Engineer: The target is a UPF0758 domain-containing protein from Mucilaginibacter, possibly a single domain of it.

Target sequence: MENIKHLPPMERPREKLTQYGAAQLTDEEILAILLGSGTPQVPLGQLCTKLLEQYQLKDLAAMNLAQLCGIKGIGPAKATVLLAAAEYCKRLQPGVYLKDETACYNYLQPLLAPATQLQYVLLLMTADKQLLAFAEMGCMLPTISRVTELALESGARRIVLGRNGWPAFSNMEARCLTDLKNACSALQIICDGMMSVGSEHVKMI

Starting minibinder: MSREEQLRVALLSLEEVEERGREFARRSPRGRRIARRQVRTFRRQVERFKREGSGEVFAQIMLAKEIFLEIIARN

Predicted starting complex, target first:
Amino acid sequence: MENIKHLPPMERPREKLTQYGAAQLTDEEILAILLGSGTPQVPLGQLCTKLLEQYQLKDLAAMNLAQLCGIKGIGPAKATVLLAAAEYCKRLQPGVYLKDETACYNYLQPLLAPATQLQYVLLLMTADKQLLAFAEMGCMLPTISRVTELALESGARRIVLGRNGWPAFSNMEARCLTDLKNACSALQIICDGMMSVGSEHVKMI
Amino acid sequence: MSREEQLRVALLSLEEVEERGREFARRSPRGRRIARRQVRTFRRQVERFKREGSGEVFAQIMLAKEIFLEIIARN
């Protein structure tokens, strides 16, 4: 789509959207509406075509301001529009709910996959088990203070601590879980437990 | 310790948590989020202790204070 101005009205992106709906637009046409204009050197249609030869829409949505501004033809104005559109989409996405042990496993498995090193991950959830965030805790058993700080900061009402490695939990891990449940209870946070995740196992205590 | 003594300690602890919470909240937006949540929860637990008089609730109040003060000291 090299020069939108020379297209019949029904082929221009805004006019096409008005007449036939947004679902009828190509990725190039959607991008053209968002960007609004080309540059003095590059017509809008050509800019959109070149962008999509190199990137998918999802790639553009994942970039930060500096990355977007580094693309030829994308200045601060166009970059802020793309950033705002990406944020708008994120806010409309339904929440991730980890309703049971299986859901926690399915979420944790890609993060903890059969890994070469021990890794702890903390799941931070609302009381109704909507995932707020996760935190990579490192290769060592996290301190009670660090876990509770992250829970308070995030607004979490429910947590799960996961790790890769062996299905059996050490005495140190069991004691940590007991202390963590006590500390969380004092803060009105539910600690559901600790989960070991491997390629052929899941175990939770 | 008697229930009357526990209530006195819990009320003094609430005053300390509120004061230290205000100070922590001024340090950063992160500190404000942590302090607001912790102070609200602490108030609720002290009110629960007034109603129930439970040694378990008192122990939870003291542990919550310890955790909060540790977070403040580390930051």
């Amino acid at each position: 789509m090299e020069n939108i101005k020379h297209l019949p009205p029904m082929e221009r992106p805004r006019e096409k959207l008005t007449q036939y709906g947004a679902a009828q637009l190509t990725d190039e046409e959607i991008l053209a509406i968002l960007l609004g204009s080309g540059t003095p050197q590059v017509p809008l249609g050509q800019l959109c075509t070149k962008l999509l030869e190199q990137y998918q829409l999802k790639d553009l949505a994942a970039m930060n301001l500096a990355q977007l501004c580094g693309i030829k033809g994308i200045g601060p104005a166009k970059a802020t529009v793309l950033l705002a559109a990406a944020e708008y989409c994120k806010r409309l996405q339904p929440g991730v709910y980890l309703k049971d042990e299986t859901a926690c496993y399915n979420y944790l498995q890609p993060l903890l996959a059969p890994a070469t090193q021990l890794q702890y991950v903390l799941l931070l959830m609302t009381a109704d088990k909507q995932l707020l965030a996760f935190a990579e805790m490192g290769c060592m058993l996290p301190t009670i203070s660090r876990v509770t700080e992250l829970a308070l900061e995030s607004g979490a009402r429910r947590i799960v601590l996961g790790r890769n490695g062996w299905p059996a939990f050490s005495n140190m891990e069991a004691r940590c879980l007991t202390d963590l449940k006590n500390a969380c209870s004092a803060l009105q946070i539910i600690c559901d437990g600790m989960m070991s995740v491997g390629s052929e196992h899941v175990k939770m205590i | 310790m008697s229930r009357e003594e526990q209530l006195r300690v819990a009320l003094l602890s609430l005053e300390e948590v509120e004061e230290r919470g205000r100070e922590f909240a001024r340090r950063s937006p992160r500190g404000r989020r942590i302090a607001r949540r912790q102070v609200r929860t602490f108030r609720r637990q002290v009110e629960r202790f007034k109603r129930e008089g439970s040694g378990e609730v008192f122990a939870q109040i003291m542990l919550a204070k310890e955790i909060f003060l540790e977070i403040i000291a580390r930051n």

Analyst: All structures and binding outcomes here are computed predictions, not laboratory measurements.

Engineer: The first step gives the binder methionine in place of Gln60, leucine in place of Ile67 and lysine in place of Arg74, all on helix 3. What happens?

Analyst: Gln60 hydrogen-bonds to the target's Ser185 and touches Ala186, Ile67 rests against Ala183 and Leu187, and Arg74 bonds to Ser145 and forms a salt bridge with Glu149. Predicted binding is sharply reduced. Leu67 keeps the same partners, but the Ser185 bond and that salt bridge disappear. These polar losses may be responsible, though no mutation is isolated.

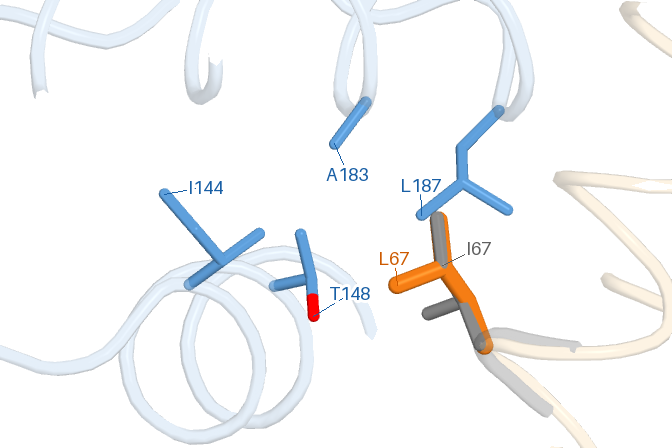
Leucine in place of Ile67 near the target's Ile144, Thr148, Ala183 and Leu187, with the old side chain gray, the new one orange and target residues blue. Here and below, any dashes link polar atoms that lie close in one sampled model; the discussion ignores those that don't recur across predictions.

Engineer: What about phenylalanine in place of Leu69?

Analyst: Leu69, on helix 3, has no lasting target contact. Predicted binding is essentially unchanged. The ring finds no partner either, and the starting design remains the parent.

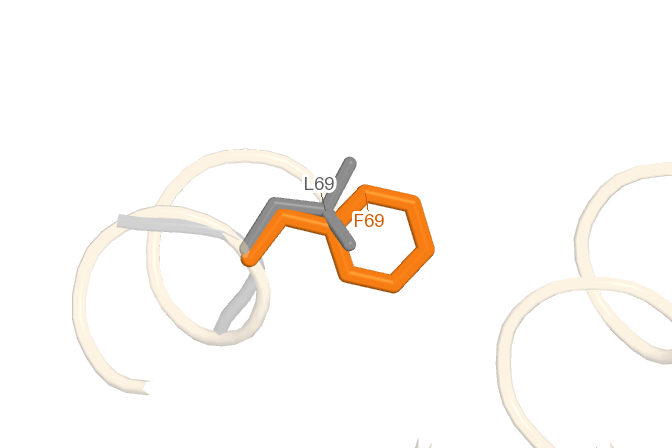
Phenylalanine in place of Leu69, with no target residue close enough to show.

Engineer: Suppose that mutation comes with leucine in place of Ala64 and leucine in place of Ile67.

Analyst: Ala64 touches the target's Ala186, while Ile67 meets Ala183 and Leu187. This is a better predicted binder and becomes the parent, with all three mutations. Leu64 reaches both Ala186 and Leu187, Leu67 shifts to Ile144 and Ser145, and the binder's Arg44 gains a hydrogen bond to Gln188, although Gln60 loses its bond to Ser185. The leucines may cover this nonpolar surface more fully, but their separate effects are unresolved here.

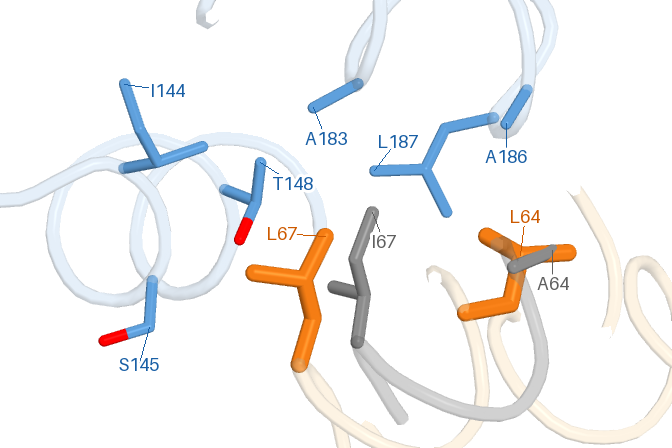
Leucines in place of Ala64 and Ile67, beside the target's Ile144, Ser145, Ala186 and Leu187.

Engineer: How about lysine in place of Arg33, valine in place of Ile71 and lysine in place of Arg74?

Analyst: Arg33, on helix 2, bonds to the backbone of the target's Glu153 and pairs with its charge. Ile71 lies against Glu149, and Arg74 holds Ser145 and Glu149. The combination is predicted to weaken binding greatly, so the parent stays. The binder has no reliable placement. Lysine offers fewer hydrogen bonds and valine less surface, but any of these mutations could be responsible.

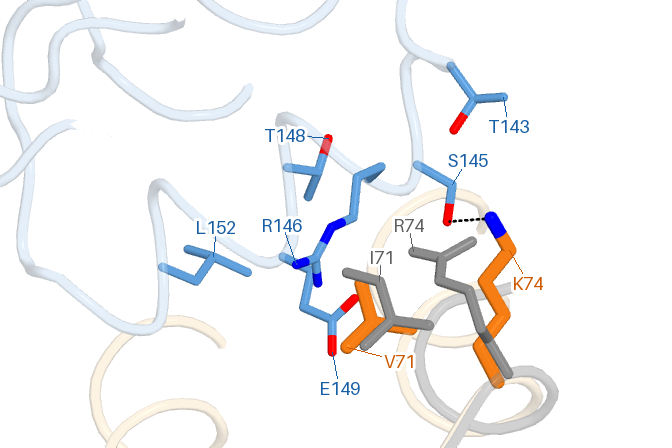
Valine in place of Ile71 and lysine in place of Arg74, near the target's Ser145, Arg146, Thr148 and Glu149.

Engineer: And isoleucine in place of Leu67, restoring the original residue?

Analyst: Leu67 sits against the target's Ile144 and Ser145. The reversal is a much poorer predicted binder, and leucine is kept. Isoleucine only grazes Ser145, Thr148 and Ala183. It branches closer to the backbone, which probably fits badly in this arrangement. So Leu67 matters in this parent, despite also appearing in the first step.

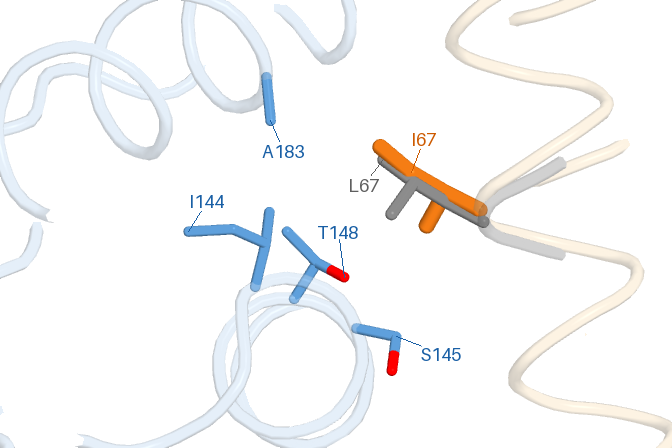
Isoleucine in place of Leu67, near the target's Ile144, Ser145, Thr148 and Ala183.

Engineer: What does leucine in place of Ile71 do?

Analyst: Ile71, near the end of helix 3, leans on the target's Glu149. The mutation is predicted to impair binding severely and is dropped. The docking becomes uncertain. Since these side chains are the same size and both nonpolar, shape is the likely issue.

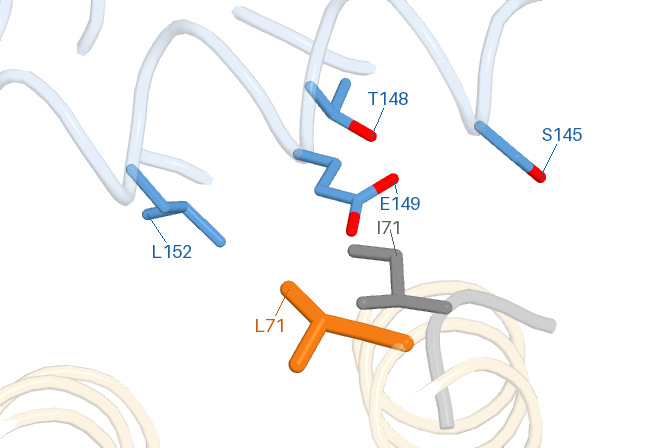
Leucine in place of Ile71, near the target's Ser145, Thr148, Glu149 and Leu152.

Engineer: What about methionine in place of Arg33?

Analyst: Arg33 has the salt bridge and backbone bond to the target's Glu153. Predicted binding is about the same, and the parent stays. Methionine just brushes Leu152 and Glu153, while the binder's Arg37 moves its hydrogen bonds onto their backbones and Gln60 regains Ser185. The salt bridge seems dispensable, perhaps because these bonds compensate.

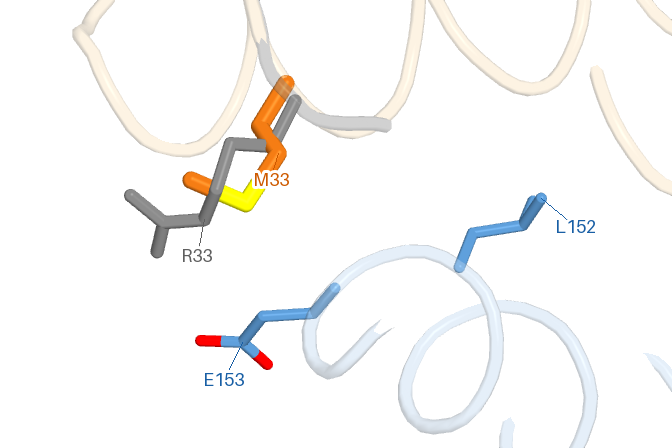
Methionine in place of Arg33, beside the target's Leu152 and Glu153.

Engineer: And glutamate in place of Ile71?

Analyst: Ile71 supplies a nonpolar surface against the target's Glu149. Predicted binding is greatly reduced, so isoleucine stays. No dependable binding arrangement emerges. Repulsion between the glutamates is plausible, but uncharged leucine also fares badly, so losing isoleucine's fit may be enough.

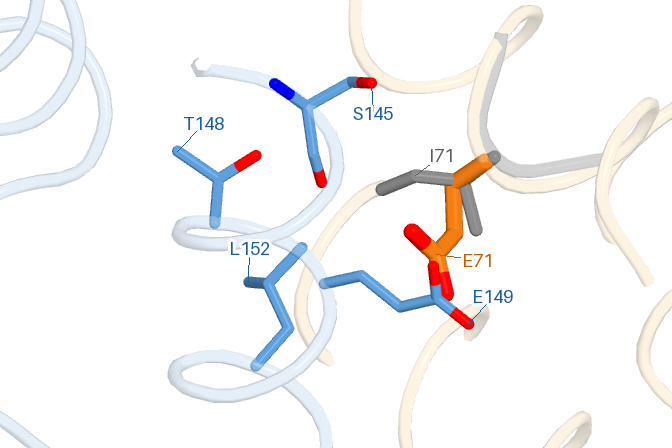
Glutamate in place of Ile71, overlaid on the parent's pose near the target's Ser145, Thr148, Glu149 and Leu152.

Engineer: How does threonine in place of Leu64 fare?

Analyst: Leu64 covers the target's Ala186 and Leu187. This is a far poorer predicted binder and is set aside. Its position on the target is unresolved. Threonine is shorter, partly polar and less comfortable in a helix, so it probably cannot cover that patch as leucine does.

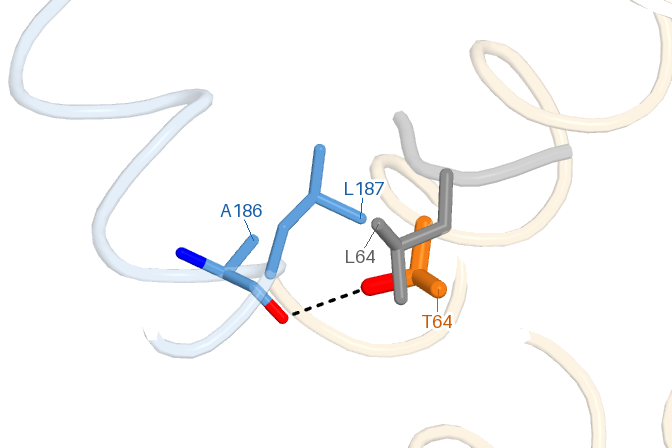
Threonine in place of Leu64, near the target's Ala186 and Leu187.

Engineer: What about alanine in place of Ser13?

Analyst: Ser13 is on helix 1, without steady target contact. Predicted binding is improved, and this becomes the parent. Alanine stays off the target too, and the binder's Arg33 loses its backbone bond to Glu153, so contacts do not explain the gain. Alanine favors helices and might steady the binder's fold.

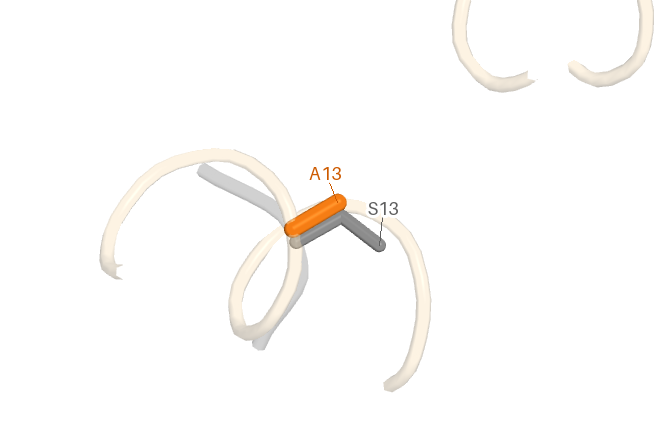
Alanine in place of Ser13, with no target residue near enough to show.

Engineer: And methionine in place of Leu64?

Analyst: Leu64 still lies over the target's Ala186 and Leu187. Methionine is predicted to weaken binding substantially, and leucine is retained. The complex has no trustworthy geometry. Methionine is nonpolar but unbranched and flexible. Taken with threonine, this suggests that the patch favors leucine's particular shape.

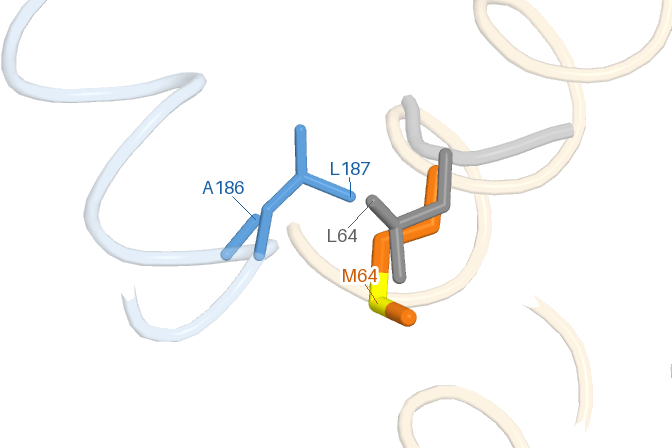
Methionine in place of Leu64, near the target's Ala186 and Leu187.

Engineer: What happens with glutamate in place of Arg30, phenylalanine in place of Leu67 and phenylalanine in place of Glu70?

Analyst: Arg30, on helix 2, forms salt bridges with the target's Glu149 and Glu153. Leu67 meets Ile144 and Ser145, and Glu70 hydrogen-bonds to Ser145. Predicted binding is heavily reduced, and none is carried forward. The binder docks differently, with Glu30 out of contact and both rings on another surface, around Gly165 and Trp166. Charge reversal beside an acidic patch, added bulk, or both could disfavor the original site.

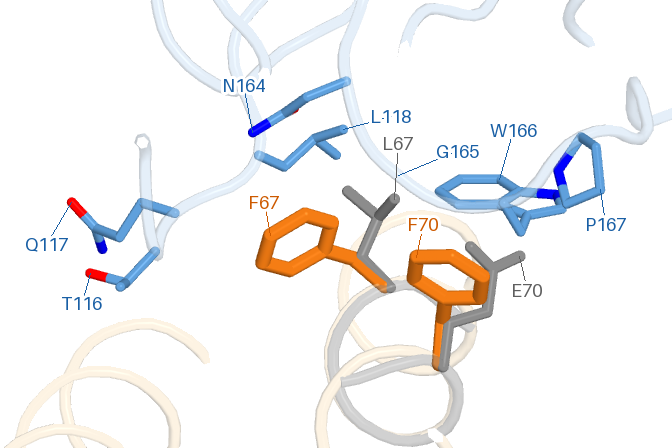
Phenylalanines in place of Leu67 and Glu70, with the parent overlaid on the new pose near the target's Leu118, Gly165, Trp166 and Pro167.

Engineer: How about asparagine in place of Arg37?

Analyst: Arg37, on helix 2, bonds to the backbone of the target's Ala151 and Ala156 and touches Leu152 and Gly155, close to the positively charged Arg157. The mutation is predicted to strengthen binding and gives the new parent. Asn37 touches Leu152 and bonds to its backbone, while the binder's Gln45 gains contact with Gln188 and Leu67 with Thr148. A shorter, neutral side chain may let the helices seat better. Charge relief is a less certain explanation, because the binder's Arg44 now approaches Arg157.

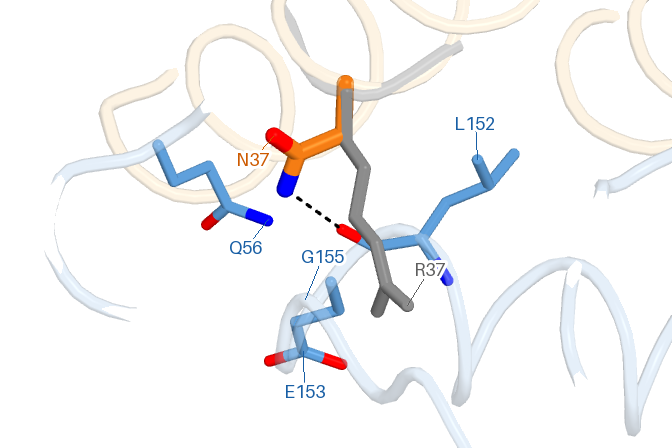
Asparagine in place of Arg37, with the previous binder overlaid on the new pose near the target's Gln56, Leu152, Glu153 and Gly155.

Engineer: And tryptophan in place of Arg74?

Analyst: Arg74 bonds to the side chain and backbone of the target's Ser145 and pairs with Glu149. The variant is a much poorer predicted binder, so arginine stays. Tryptophan makes no lasting contact. The site probably needs arginine's combination of reach, charge and hydrogen bonding, which would also fit both earlier lysine combinations.

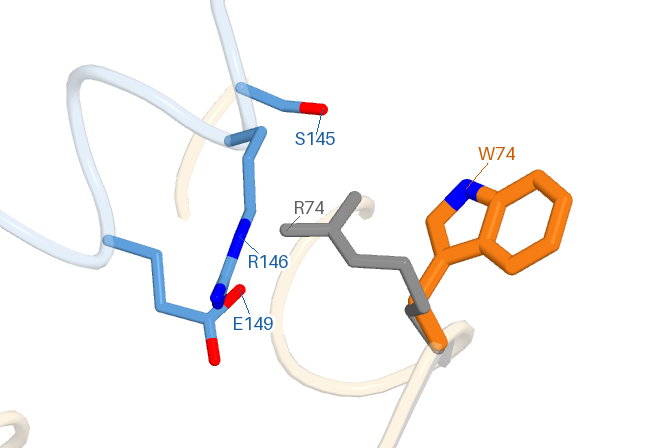
Tryptophan in place of Arg74, near the target's Ser145, Arg146 and Glu149.

Engineer: What about arginine in place of Glu15?

Analyst: Glu15, on helix 1, does not engage the target. Predicted binding is effectively unaltered, and the parent stays. Arginine makes no steady contact either, which probably explains why reversing the charge matters so little.

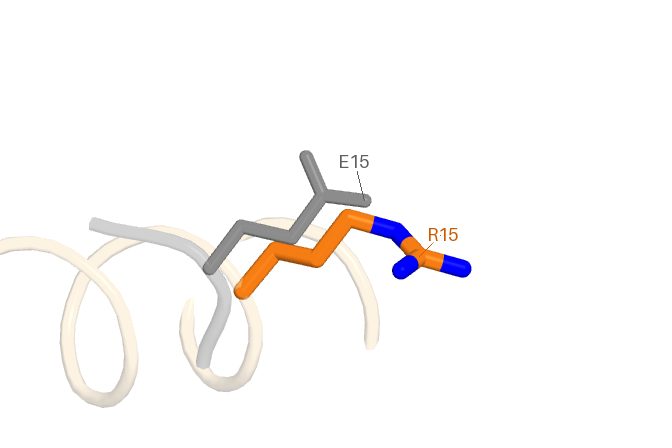
Arginine in place of Glu15, with no target residue close enough to show.

Engineer: Which design is best overall?

Analyst: The current parent, carrying Ala13, Asn37, Leu64, Leu67 and Phe69. It is a far better predicted binder than the start, with a confidently modelled interface.

Its sequence is: MSREEQLRVALLALEEVEERGREFARRSPRGRRIARNQVRTFRRQVERFKREGSGEVFAQIMLLKELFFEIIARN

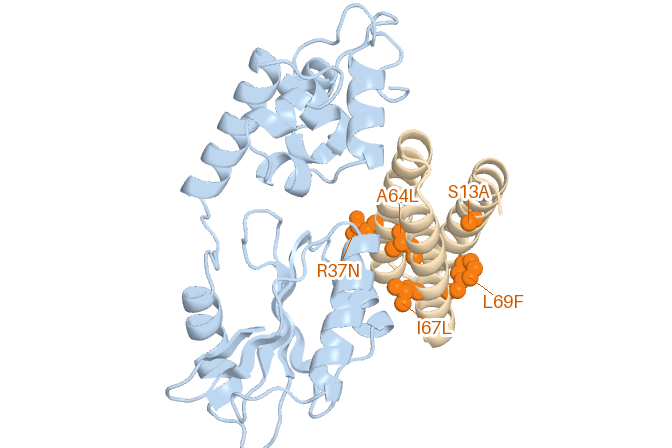
The final complex, with the target pale blue, the binder pale orange and side chains that differ from the start as orange spheres.

Engineer: What does this target want from a binder?

Analyst: The predictions favor precisely shaped nonpolar side chains along binder helix 3: Leu64 over the target's Ala186 and Leu187, Leu67 against Ile144, Ser145 and Thr148, and Ile71 against Thr148 and Glu149. Beside them, they favor Arg74 holding Ser145 and Glu149.

On binder helix 2, they favor a short, neutral hydrogen-bonder, Asn37, at the target's Leu152. Arg30 pairs with Glu149 and Glu153, while Arg44 and Gln45 bond to Gln188, though none of these is tested alone. Away from the interface, alanine is preferred to serine at binder position 13, and positions 15 and 69 tolerate the mutations tried, as does 33 at the interface with methionine.

The predictions argue against even conservative swaps at binder positions 64, 67 and 71, against an acid at 71 facing the target's Glu149, and against trading the polar contacts of Arg74 for aromatic bulk.